# Minibinder design against a Eubacteriales head-tail adaptor protein

Target: MFYETKIEILQSPEDIPIKTIDADVQPYSGSVDFDYGLSLELSKRVFCDADTEISEELYCRIDTVYYKILDIKGWRDHMEIFLYECKRQVV

Starting binder: QPVVRWYQDGTLTVPPQNAAAPPPPLPPPQPLPPGLSPEQRRRYRRFRRRYYRRDRRLLRRLYRQPREGPETVPVRRYPDDGFLEIEEQ

All structures and effects on binding come from comparing computed models, not from measurement.

## Along the target's C-terminal strand

R5Q/R43A/F47L is predicted to bind worse than the template, the best design so far. All three original binder residues touch target V91: R5 from the first strand, R43 and F47 from the helix. The mutant has no reliable pose, perhaps because shortening all three leaves that valine poorly covered.

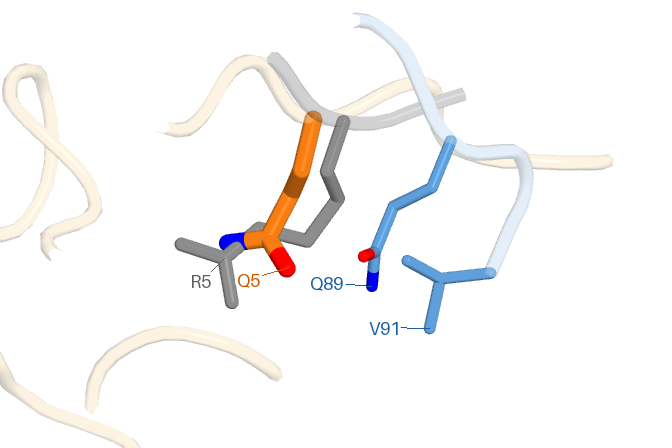
R5Q beside target Q89 and V91, with the old side chain gray, the new one orange and target residues blue. In every panel, a dashed line is a polar contact in that particular model; the text follows the consensus of the predictions, so the two can differ.

R5I helps predicted binding and becomes the template. Isoleucine keeps the backbone hydrogen bond to target Q89 and the contact with V91, and adds packing against Q89. Its branched, nonpolar side chain suits a strand and probably fits this surface better than flexible arginine.

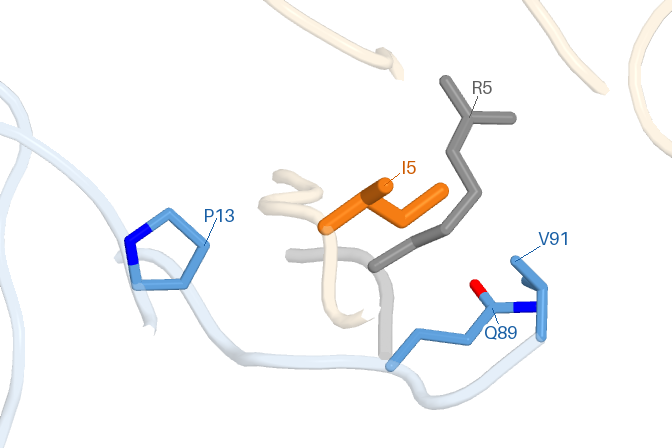
R5I with target P13, Q89 and V91.

For Y7M/T13H/F47G, the prediction is a large loss. In the template, binder Y7 lies across target K87, R88 and Q89, T13 pairs with the backbone of G37, and F47 covers V91. The mutant cannot be placed confidently. Losing two aromatic rings is a plausible cause, and glycine may also loosen the helix.

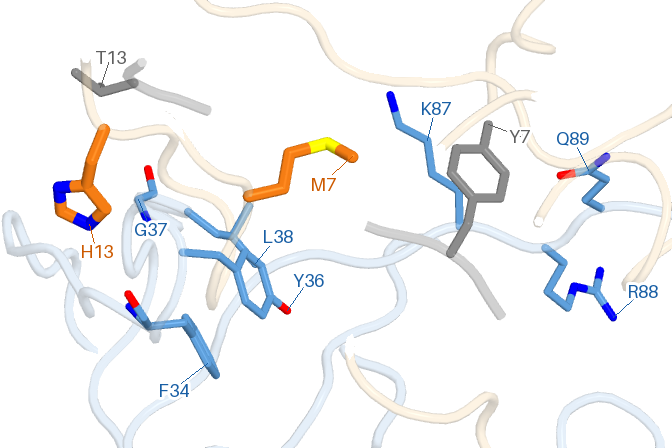
Y7M/T13H overlaid on the earlier design's pose, with target G37 and K87 to Q89.

Between V3W/Q8F and the template, the predicted advantage lies heavily with the template. Binder V3 pairs with target V91, and Q8 rests on Y84 and C86. No dependable pose emerges with the larger rings, which may crowd the paired strands.

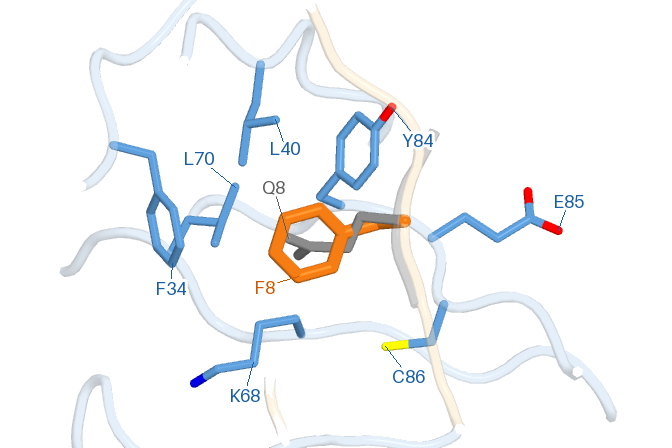
Q8F among target L40, K68, Y84 and C86.

## Around target Y84 to Q89

D9L/F47W improves predicted binding and is carried forward. Binder position 9 trades a salt bridge with target K87 for packing against it, which the lysine's long hydrocarbon stem allows. W47 offers target V91 a broader ring than phenylalanine does. Either mutation could account for the gain.

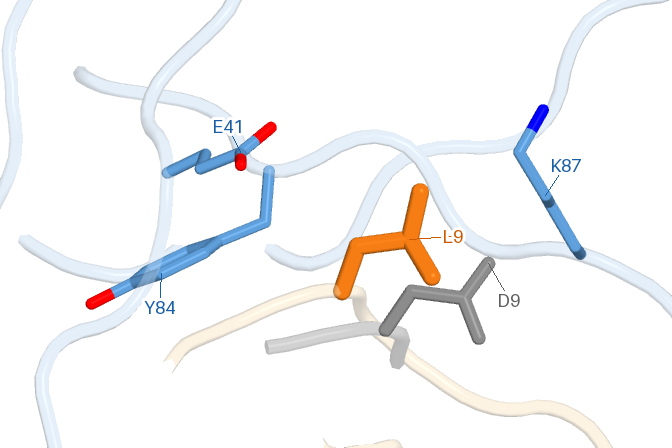
D9L with target E41, Y84 and K87.

Y7H/V75F/Y78D brings a large loss in modelled binding. The template's Y7 and Y78 both lie against target Q89, while V75 only grazes L38. The mutant's pose is too uncertain to read, but replacing both tyrosines with smaller, more polar residues may strip the cover from the target's strand.

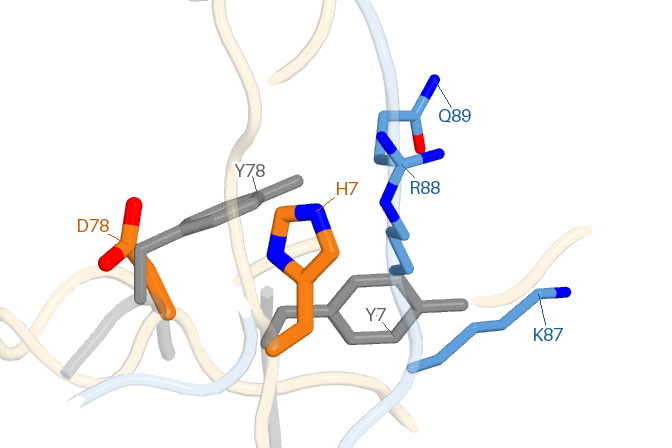
Y7H/Y78D near target K87, R88 and Q89.

Against Q8L/L9D, the template holds a wide predicted advantage. Binder L8 reaches target K68 and C86 as well as Y84, and D9 restores the K87 salt bridge and bonds to Y84. These additions do not explain the drop, though packing is lost elsewhere, including binder I5 on target Q89. Since earlier templates carry D9, aspartate is not simply forbidden.

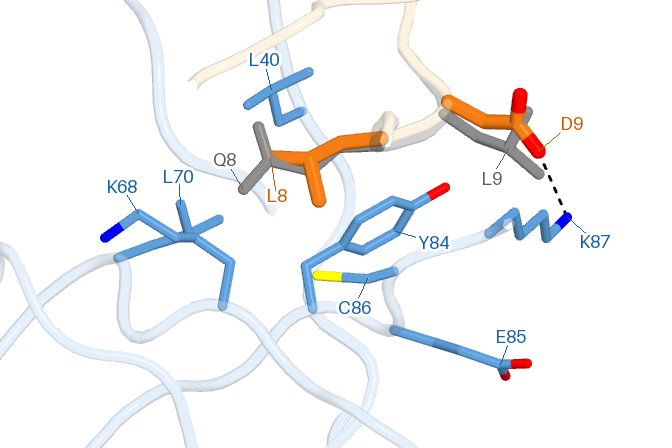
Q8L/L9D with target K68, Y84, C86 and K87.

I5R/P79A neither helps nor hurts predicted binding, so the template stays. Binder R5 keeps the backbone bond to target Q89 but loses the packing on Q89 and V91, and A79 largely withdraws from Y59. The contacts do not account for the tie, which suggests that isoleucine's earlier benefit depends on context.

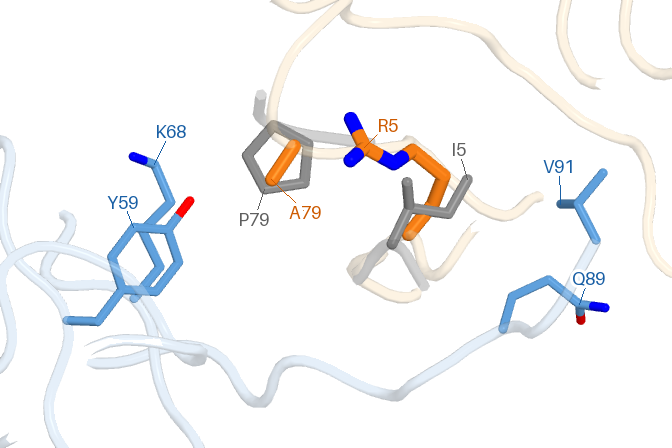
I5R/P79A with target Y59, K68, Q89 and V91.

For W6Y/Q8V/Q30G, the computed result is a gain, and this mutant becomes the template. Binder Y6 keeps tryptophan's contacts with target P13, Y66 and C86 to R88, and now packs against E14 as well as hydrogen bonding to it. V8 touches target L40 and C86 in addition to Y84, a largely nonpolar patch that should suit valine. Position 30 makes no lasting contact before or after. The first two mutations are the likelier contributors, but neither is isolated.

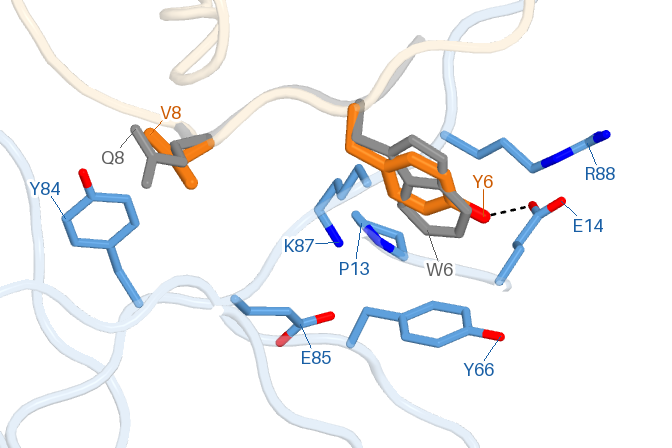
W6Y/Q8V with target P13, E14, Y66, Y84, K87 and R88.

Between R76A and the template, the prediction strongly favors the template. Binder R76 only brushes target Q89, and alanine makes no steady contact, so the direct change hardly explains the loss. Binder R77 also leaves target L40, hinting that R76 helps position the second strand.

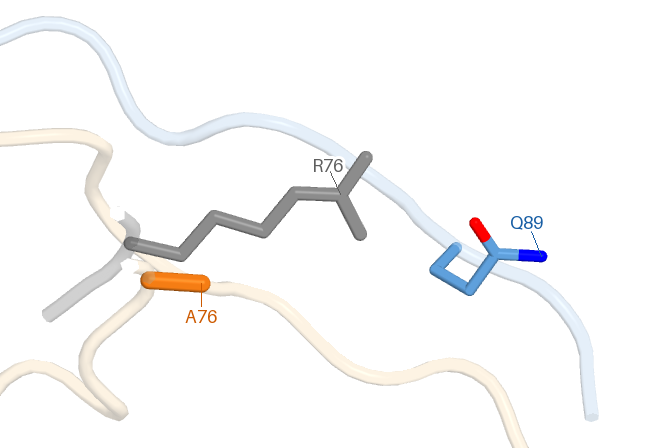
R76A near target Q89.

## The patch at target P13 and E14

V4Y/Y6V/T13N sharply hurts predicted binding. Binder Y4 exchanges target R88 for E14 and V90, and N13 keeps the pairing with G37 while adding a hydrogen bond. V6 touches only P13 and Y59, giving up E14, Y66 and C86 to R88. Valine is probably too small to span this patch, although the other mutations may contribute.

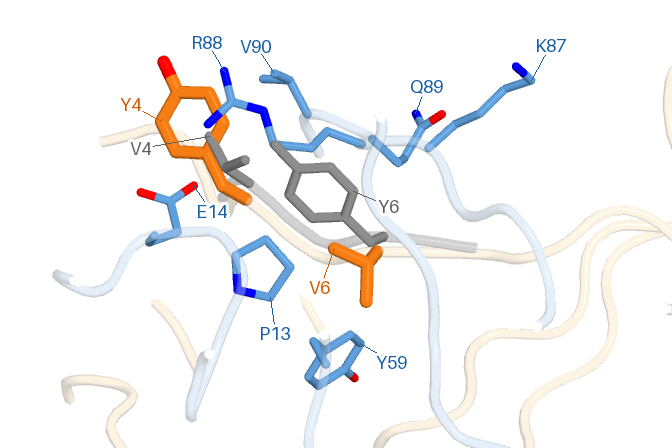
V4Y/Y6V with target P13, E14, Y59, R88 and V90.

The result for Y6W/D81G is a large predicted loss. Binder W6 picks up target S12 and Y59 but loses E14 and K87. Position 81 has no steady contact in either form, yet neighboring P79 and D80 let go of target K68 and Y59. Tryptophan serves in earlier templates, so a more flexible loop may matter as much as the ring swap.

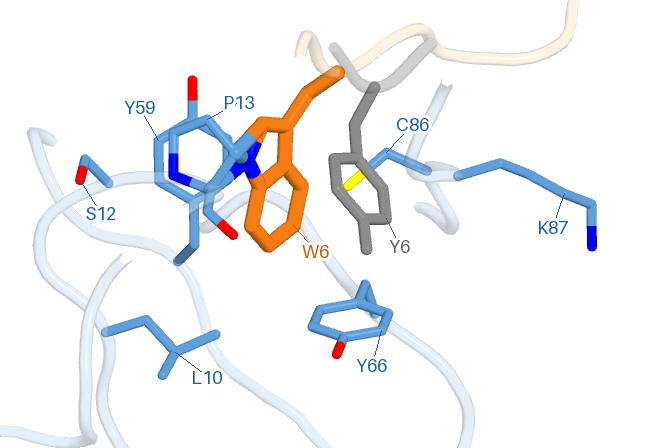
Y6W with target S12, P13, Y59, Y66, C86 and K87.

## The flanks and center of the interface

Compared with the template, V4T/L84N is at a large predicted disadvantage. Binder T4 still rests on target R88, while N84 leaves L38 to hydrogen bond with D35. Binder I5 and Y7 also stop packing on target Q89. The new polar bonds may not repay the lost packing, since they must compete with water.

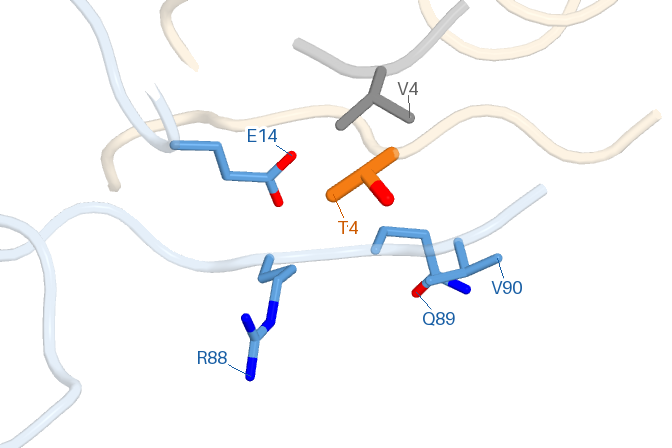
V4T with target E14, R88, Q89 and V90.

P2S/Y44R/L84V hurts modelled binding. Binder position 2 remains marginal to target V90 and V91, R44 loses tyrosine's faint contact with V91, and V84 still meets L38. These small changes explain little, though the loss of binder R43's hydrogen bond to target V91 could reflect a shifted helix.

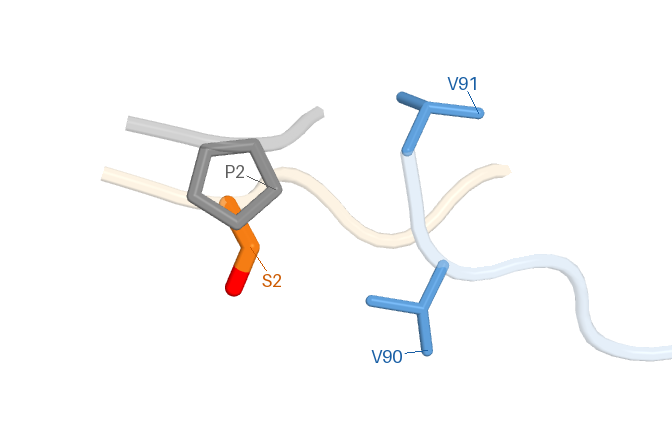
P2S beside target V90 and V91.

For Y6Q/G10V, predicted binding falls far below the template's. Binder V10 packs on target L38 and L40, where glycine makes little contact, but binder V8 and R77 both lose L40. Q6, like V6 earlier, reaches only target P13 and Y59. This repeated retreat suggests that position 6 needs an aromatic ring, though neither replacement is tested alone.

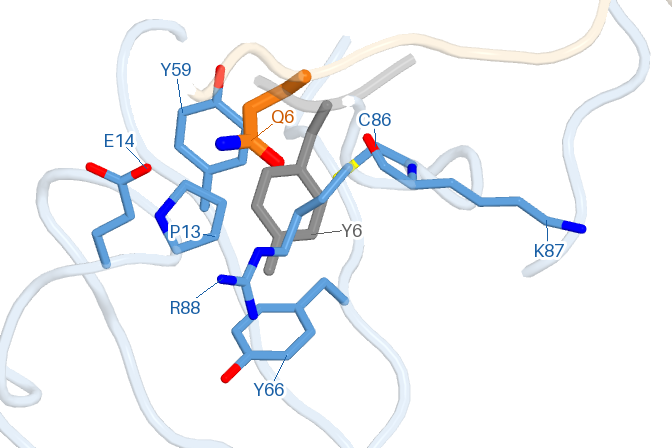
Y6Q with target P13, E14, Y59, Y66 and C86 to R88.

E85R against the template is a predicted tie, and it is not kept. Either binder side chain only skims target Q89, which probably explains why reversing the charge matters so little.

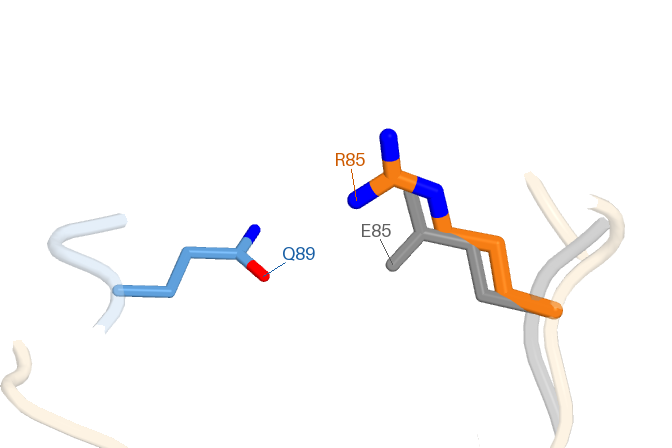
E85R near target Q89.

## What this target wants

The best design carries R5I/W6Y/Q8V/D9L/Q30G/F47W. It has a confidently modelled interface and is predicted to bind far better than the starting binder.

Final binder: QPVVIYYVLGTLTVPPQNAAAPPPPLPPPGPLPPGLSPEQRRRYRRWRRRYYRRDRRLLRRLYRQPREGPETVPVRRYPDDGFLEIEEQ

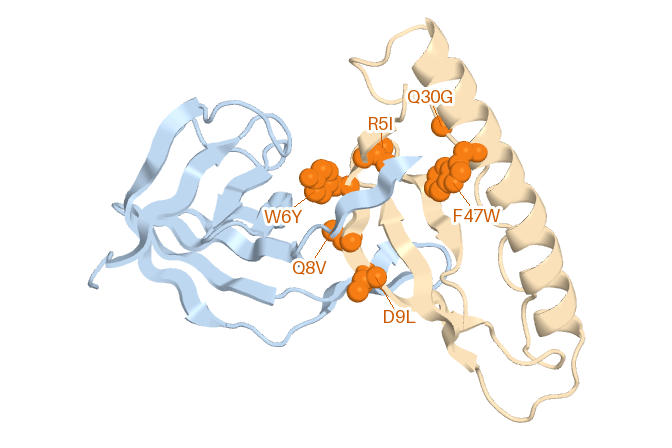
The final complex, with the target pale blue, the binder pale orange and side chains that differ from the start as orange spheres.

The predictions favor a binder strand that pairs with two target segments: binder V3, I5 and Y7 with target V91, Q89 and K87, and binder T11 and T13 with target S39 and G37. Along this strand, they favor an aromatic ring at position 6, with tyrosine spanning target P13, E14, Y66 and C86 to R88, and another tyrosine at 7. Nonpolar residues appear to suit the nearby sites: isoleucine at 5, compact valine at 8 against target L40, Y84 and C86, and leucine at 9 against K87.

Beyond the strand, the favored design covers target Q89 and V91 with binder R43, W47 and Y78, places L84 on target L38, and retains R76 despite its slight contact. Binder position 85 tolerates either charge.

The predictions argue against shrinking the aromatics at binder positions 6, 7, 47 and 78, enlarging 3 and 8 together, or trading packing for polar bonds at 84. These warnings come from combined mutations, so each is tentative for any single position.